The target is the TUDOR domain-containing hypervirulence associated protein of the Pseudomonas syringae group, or one domain of it: MTTAFKVGDAVRWNSEAGEIHGKVTKVHVKDVEFMGKQRPASKDEPQFEVKSDKTGHLAMHHAEALKRA

The starting design is a 76-residue minibinder: SSEEERLDIEIEEFYEYLGELLGQYELNDPEDVIIILRIIREFKRKYGVKPSNPKARRIFKIEKRLEERLKRLEEQ

A model of the two together, with the target as the first chain:
Amino acid sequence: MTTAFKVGDAVRWNSEAGEIHGKVTKVHVKDVEFMGKQRPASKDEPQFEVKSDKTGHLAMHHAEALKRA
Amino acid sequence: SSEEERLDIEIEEFYEYLGELLGQYELNDPEDVIIILRIIREFKRKYGVKPSNPKARRIFKIEKRLEERLKRLEEQ
């Protein structure tokens, strides 16, 4: 199974606060609870947990929201 | 002061986190808006953040925007 990103990849994504730079910390291929919500995930549509380099805060995104840094 | 500098850092870090929260929750769901508002208010209480603090202006603007959104959602 090949995913668009793997743990350790340097990535960037957009938020209200601007462009965030960080790293993939987990790849979810099954449904997962994140920030009090059940988030759908599958091998075909994985969710990437990412961590901000600046602040250490976590976010979760599909591949389409992430770019290689 | 070093305490003021630490508060400024906490405010900047919270603002980045808040930006992510706005993209991670469903803002057409009033329960999600309520959750984010609680997070903002707990941060302000924990660090004693006042509306007069210029470094926190963006946080207070977001809070006001979410309060107005919640009001509209509850009127539907």

The target's site combines strand residues, including W13, I20, K37, R39, S52, H57 and A59 to H61, with loop residues S15 to A17, M35, K54 and T55. The binder meets it mainly through helix 1. Every structure and every effect on binding described here is computed, not measured. Each step mutates the working design, meaning the best design so far.

Step 1. Binder L21, in helix 1, rests against target M35. Does L21→F strengthen the binder's hold on the target?

Prediction: No, binding gets much weaker, and no reliable complex emerges. The rigid, larger ring probably cannot fit where leucine meets the methionine. L21 stays.

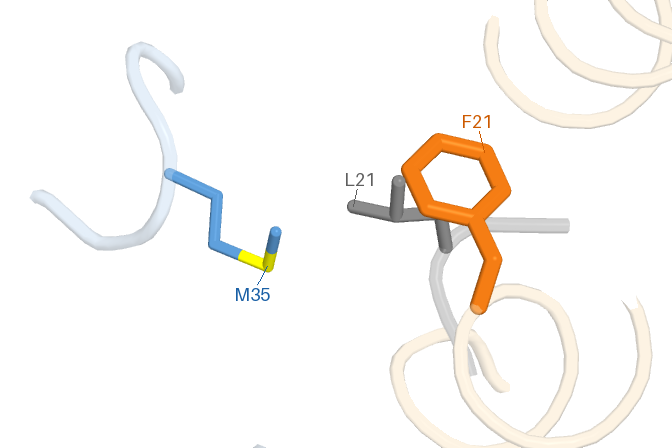
L21→F is shown beside target M35, with the old side chain gray, the new one orange and the target blue. These views use one predicted model apiece and draw its polar contacts as dashes; the text counts only contacts that most of the models share.

Step 2. Binder D32, in helix 2, forms a salt bridge with target K37. For binding, is the D32→Q variant an upgrade or a downgrade?

Prediction: Neither; a sideways move. The neutral glutamine makes no lasting contact, and binder D29 also loses its bridge to K37. These charge pairs seem to contribute little, perhaps because water competes for them. The mutation is not kept.

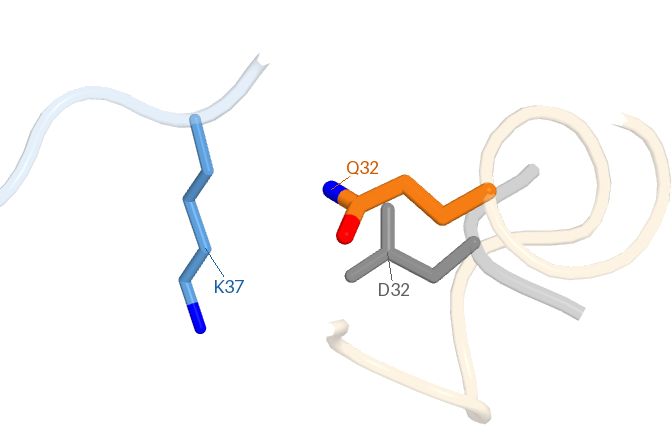
D32→Q is shown with target K37.

Step 3. In binder helix 1, Y15 touches target A17, while E20 hydrogen-bonds to target W13 and H61 and lies against W13 and A59. Binder Y25, in the following loop, touches target M35. Is binding diminished in the variant with Y15→L, E20→Q and Y25→F?

Prediction: Yes, greatly diminished, with no dependable bound arrangement. An aromatic ring, a charge and a hydroxyl disappear together, so this step cannot tell which loss matters. The set is dropped.

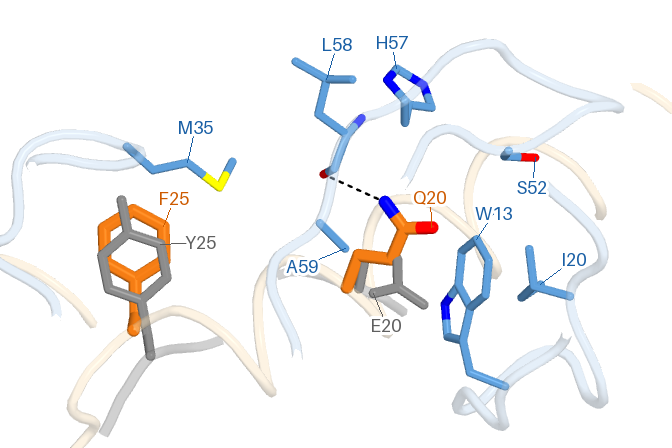
E20→Q and Y25→F appear among target residues including W13, I20, M35 and A59.

Step 4. Binder Y17, in helix 1, lies against target H57. Does Y17→D tighten the binder's grip?

Prediction: No, binding weakens sharply, and the binder cannot be placed with confidence. A short, charged aspartate is probably a poor substitute for the broad ring that tyrosine offers the histidine. Y17 stays.

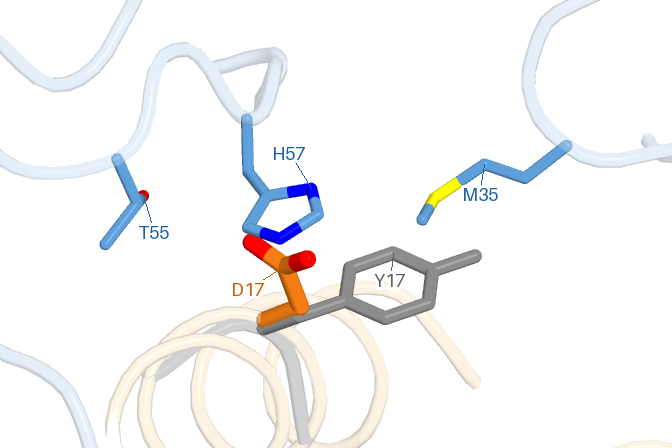
Y17→D, laid onto the earlier design's pose, is shown with target M35, T55 and H57.

Step 5. Binder Y17 touches target H57, binder E20 bonds to target W13 and H61, and binder Y25 touches target M35. Is the variant with Y17→R, E20→Q and Y25→V an upgrade or a downgrade?

Prediction: A large downgrade, leaving no trustworthy complex. Removing the tyrosine rings may cost packing surface, though the mutations cannot be separated here. The starting sequence remains the working design.

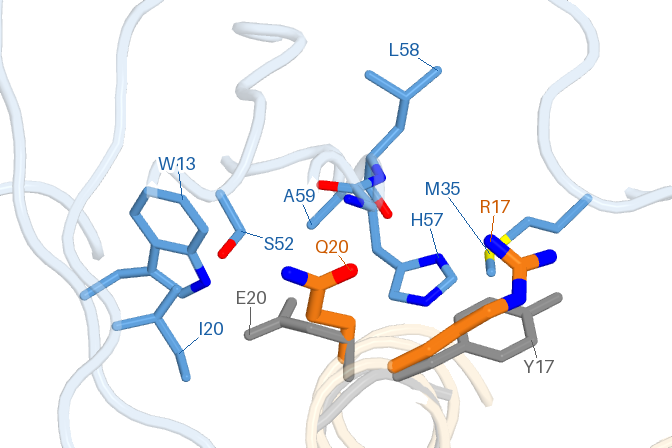
E20→Q and Y17→R, laid onto the earlier design's pose, appear with target residues including W13, I20 and H57.

Step 6. Binder E20 points from helix 1 toward target W13, A59 and H61. Is binding diminished with E20→Q alone?

Prediction: No; it is greatly enhanced, and the variant becomes the working design. Q20 keeps the hydrogen bond and packing with W13 and now leans on target I20 instead of A59. The bond to H61 goes, as does the side-chain bond from binder Q24 to target R39. Despite those losses, a neutral amide probably suits this partly hydrophobic patch because it sheds water more cheaply than a carboxylate. The setbacks in steps 3 and 5 therefore appear to depend on the accompanying mutations.

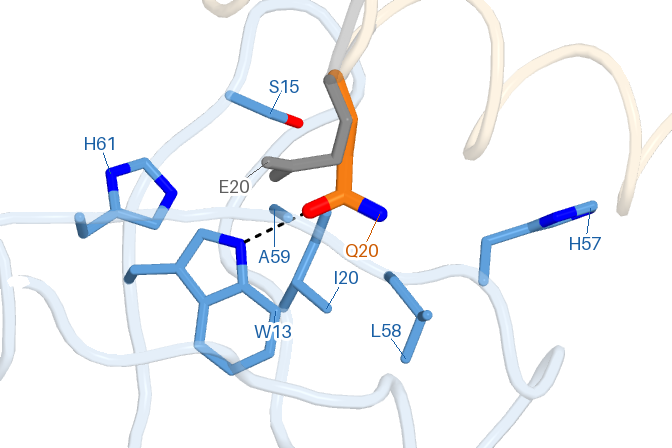
E20→Q is shown among target residues including W13, I20, A59 and H61.

Step 7. Binder G19, in helix 1, only grazes target S15, E16 and A17. Does G19→N strengthen binding?

Prediction: No, binding gets much weaker, with no credible docking. Having no side chain probably lets glycine bring the helix close to this loop, where asparagine would crowd it. G19 stays.

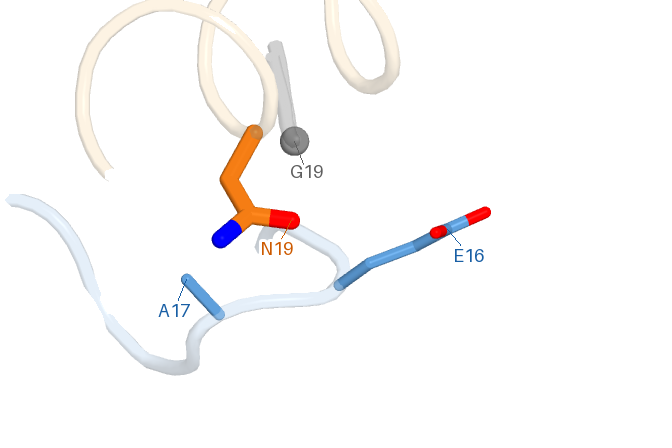
G19→N is shown with target E16 and A17.

Step 8. Binder Y17 still rests on target H57. Is Y17→R, made alone on the working design, an upgrade or a downgrade?

Prediction: A large downgrade, and no reliable complex forms, so the loss in step 5 does not require Y25→V. Since positive and negative replacements both fare badly, the likely need is for tyrosine's ring. The mutation is discarded.

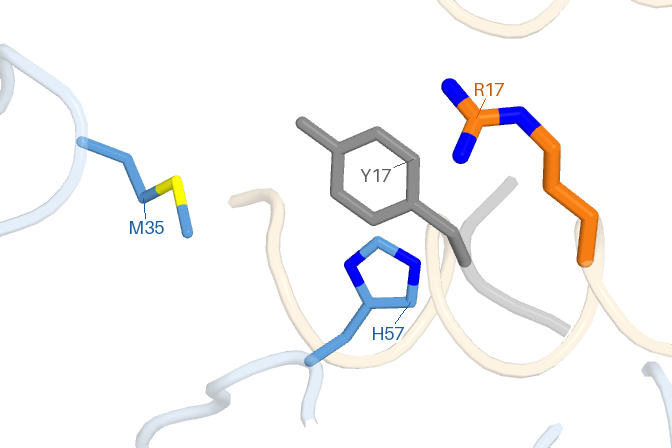
Y17→R is shown with target M35 and H57.

Step 9. Binder Q24, at the end of helix 1, touches target M35 and A59. It hydrogen-bonds to the backbone of target M60, and also has a backbone hydrogen bond with target R39. Is binding diminished in the Q24→L variant?

Prediction: Yes, severely diminished, and the binder's placement becomes uncertain. Leucine is similar in size, but its side chain cannot hydrogen-bond, which may leave the M60 backbone without a partner. Q24 stays.

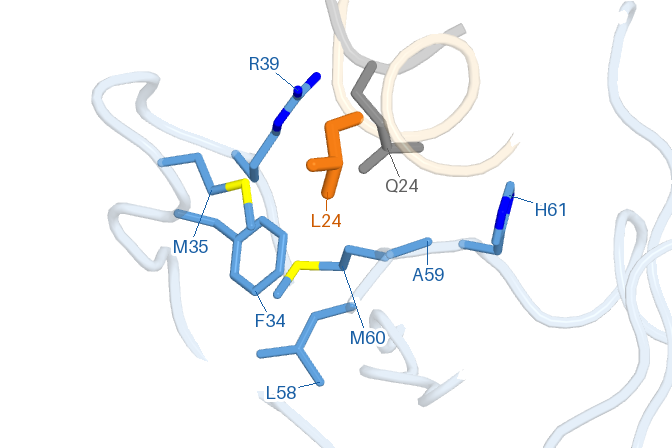
Q24→L appears among target residues including M35, R39, A59 and M60.

Step 10. Binder I62, in helix 3, makes only glancing contact with target E16. Does I62→Y improve the binder's hold?

Prediction: No, binding gets weaker. Y62 gains a hydrogen bond to target E16, but binder R65 loses its salt bridge to that same glutamate. The new bond seems to displace a more useful interaction, and I62 is retained.

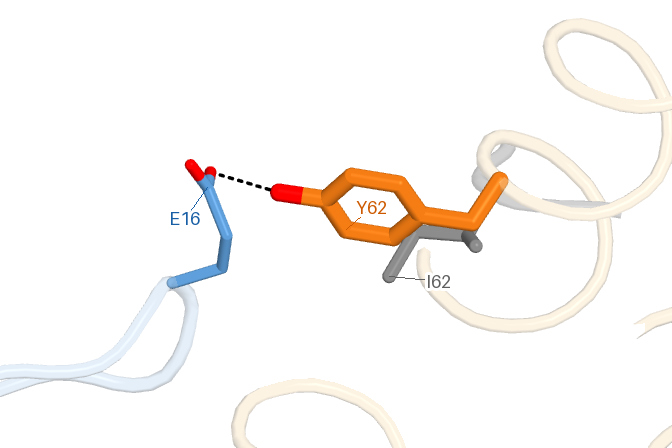
I62→Y is shown with target E16.

Step 11. Binder Q24 sits against target M35 and A59 while bonding with R39 and M60. Is the Q24→W variant an upgrade or a downgrade?

Prediction: A large downgrade, without a convincing bound structure. Tryptophan may be too bulky, but the smaller leucine also fails, so the missing amide is the simpler shared explanation. The working design is unchanged.

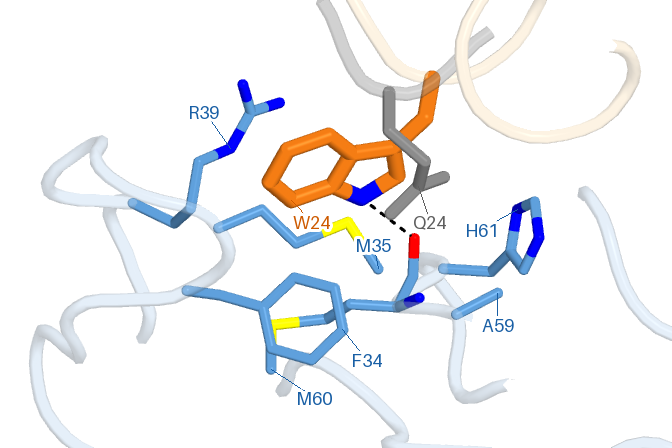
Q24→W appears among target residues including F34, M35, R39 and M60.

Step 12. The binder's own E16, in helix 1, lies against target I20 and T55 and hydrogen-bonds to target S52 and T55. Is binding diminished in the E16→D variant?

Prediction: Yes, greatly diminished, with no dependable complex. The charge is the same, which points to reach: aspartate is one methylene shorter and probably cannot meet those hydroxyls or pack as well. Binder E16 stays.

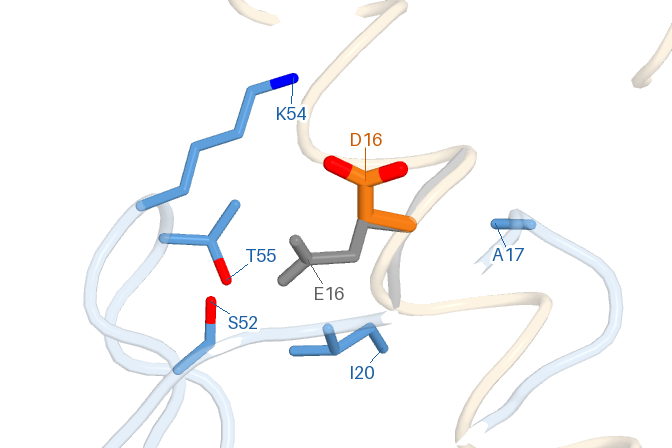
Binder E16→D, laid onto the earlier design's pose, appears with target residues including I20, S52 and T55.

Step 13. Binder Y17 touches target H57, binder I36 in helix 2 has no lasting target contact, and binder I62 brushes target E16. Do Y17→D, I36→L and I62→V together strengthen binding?

Prediction: No, binding gets far weaker, and the binder finds no reliable position. Y17→D is the likeliest cause, given step 4, while the effects of the conservative mutations remain unknown. None is kept.

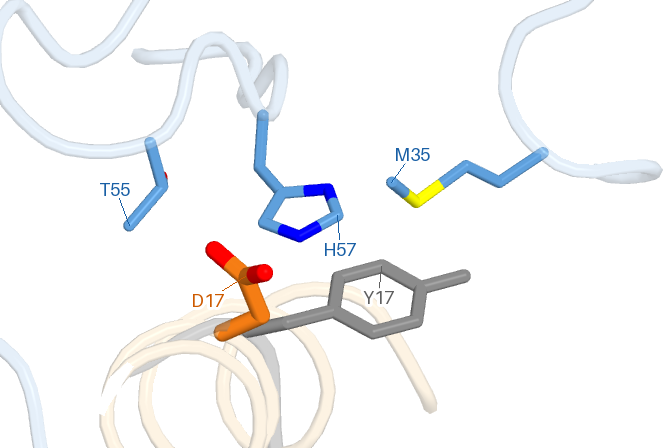
Y17→D from this variant is laid onto the earlier design's pose beside target M35, T55 and H57.

Step 14. Along binder helix 1, Y17 meets target H57, Q20 meets target W13 and I20, and L22 meets target E16. Is the variant with Y17→L, Q20→D and L22→R an upgrade or a downgrade?

Prediction: A large downgrade, despite new contacts. L17 still touches H57, R22 forms a salt bridge with target E16, and D20 bonds to target W13 and H57 while touching them, S15 and I20. Binder E16 also gains packing and a bond with H57, and binder Y25 bonds to target R39. However, binder Y15 leaves target A17, and binder Q24 and Y25 leave target M35. Lost packing and the return of a charge at binder position 20 may outweigh the gains, though no single mutation can be blamed. The set is dropped.

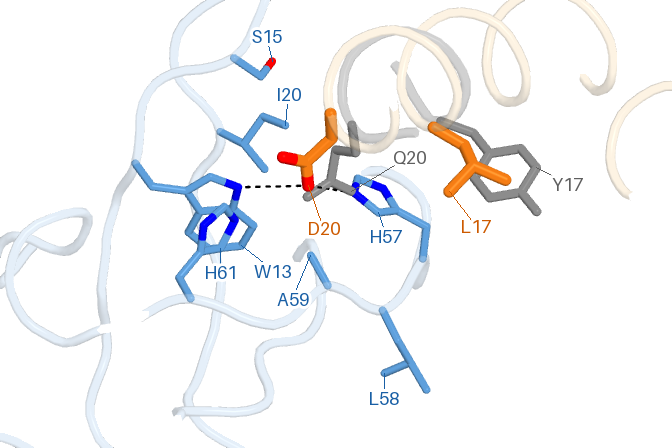
Q20→D and Y17→L appear among target residues including W13, S15, I20 and H57.

Step 15. Binder E13, in helix 1, rests on target T55. Is binding diminished in the E13→D variant?

Prediction: No; it is enhanced, and D13 joins Q20 in the working design. It keeps the T55 contact and adds a hydrogen bond to target H57. The shorter side chain probably places its carboxylate better for the histidine. Set beside step 12, this shows how the same substitution can have opposite predicted effects just one helical turn apart.

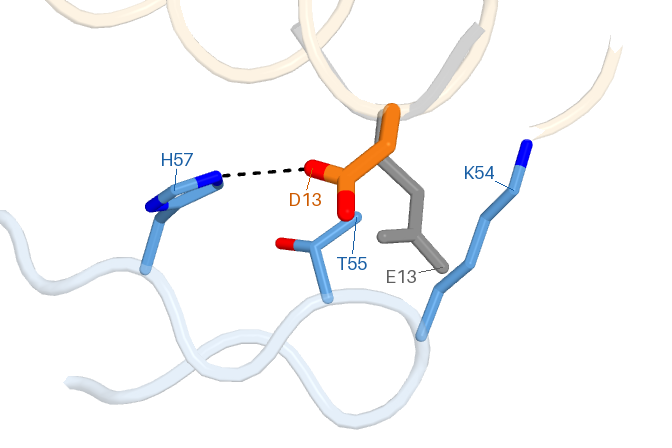
E13→D is shown with target K54, T55 and H57.

Step 16. Binder Y17 lies against target H57, which now also bonds to binder D13. Does Y17→E strengthen the binder's hold?

Prediction: No, binding gets much weaker, with no credible complex. Glutamate fails as aspartate and arginine do, supporting the inference that this position needs an uncharged packing surface. Y17 stays.

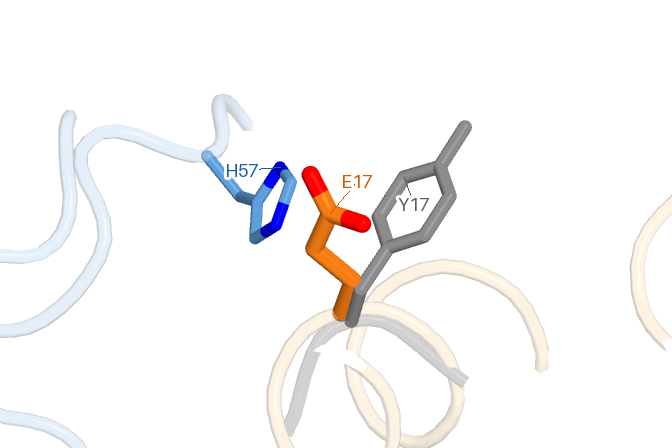
Y17→E, laid onto the earlier design's pose, is shown with target H57.

Step 17. Binder Y15, in helix 1, touches target A17. Binder E26, in a loop, and K71, in helix 3, make no lasting target contact. Is the variant with Y15→W, E26→D and K71→R an upgrade or a downgrade?

Prediction: An upgrade, and all three mutations are kept. W15 lies against target E16 as well as A17, while D26 and R71 still lack steady contacts. The larger ring covering more of the loop is a plausible cause, but no variant isolates it.

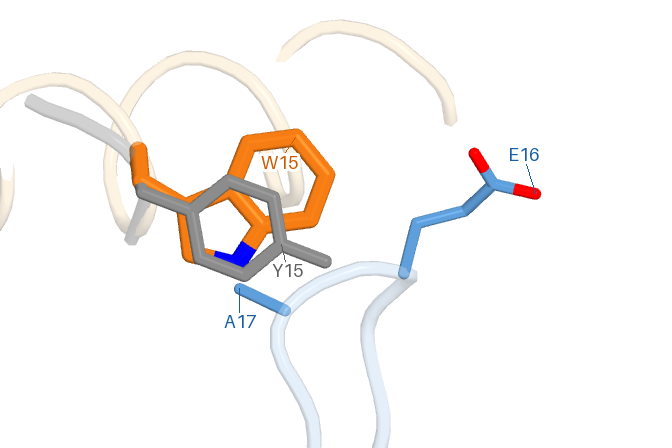
Y15→W is shown with target E16 and A17.

The best design overall carries E13→D, Y15→W, E20→Q, E26→D and K71→R, has a confidently modelled interface, and is predicted to bind far better than the start: SSEEERLDIEIEDFWEYLGQLLGQYDLNDPEDVIIILRIIREFKRKYGVKPSNPKARRIFKIEKRLEERLRRLEEQ

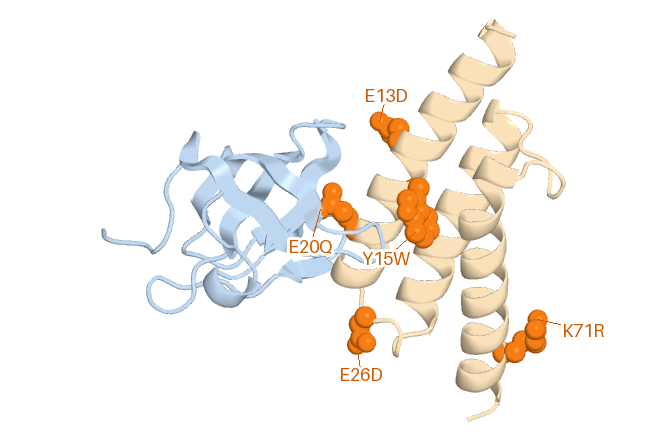
The whole final complex shows the target in pale blue and the binder in pale orange, with side chains that differ from the start as orange spheres.

Against this target, the predictions favor a binder whose helix 1 carries the interface. At binder position 20 they prefer neutral glutamine beside target W13 and I20, the largest predicted gain. They favor acids of particular lengths: aspartate at binder position 13 for target H57, and glutamate at binder position 16 for target S52 and T55. They also favor keeping binder Y17 against target H57, binder G19 beside the target's S15 to A17 loop, and the amide of binder Q24 at the target's M60 backbone. Leucine at binder position 21 suits target M35, and a large aromatic at binder position 15 looks helpful, on less direct evidence.

Away from helix 1, the salt bridge from binder R65 to target E16 appears worth preserving, whereas those to target K37 seem dispensable. The changes to avoid in the binder, as far as the predictions go, are a charge at position 17, an acid at 20, a shorter side chain at 16, added bulk at 19, 21 or 62, and a hydrophobic replacement at 24.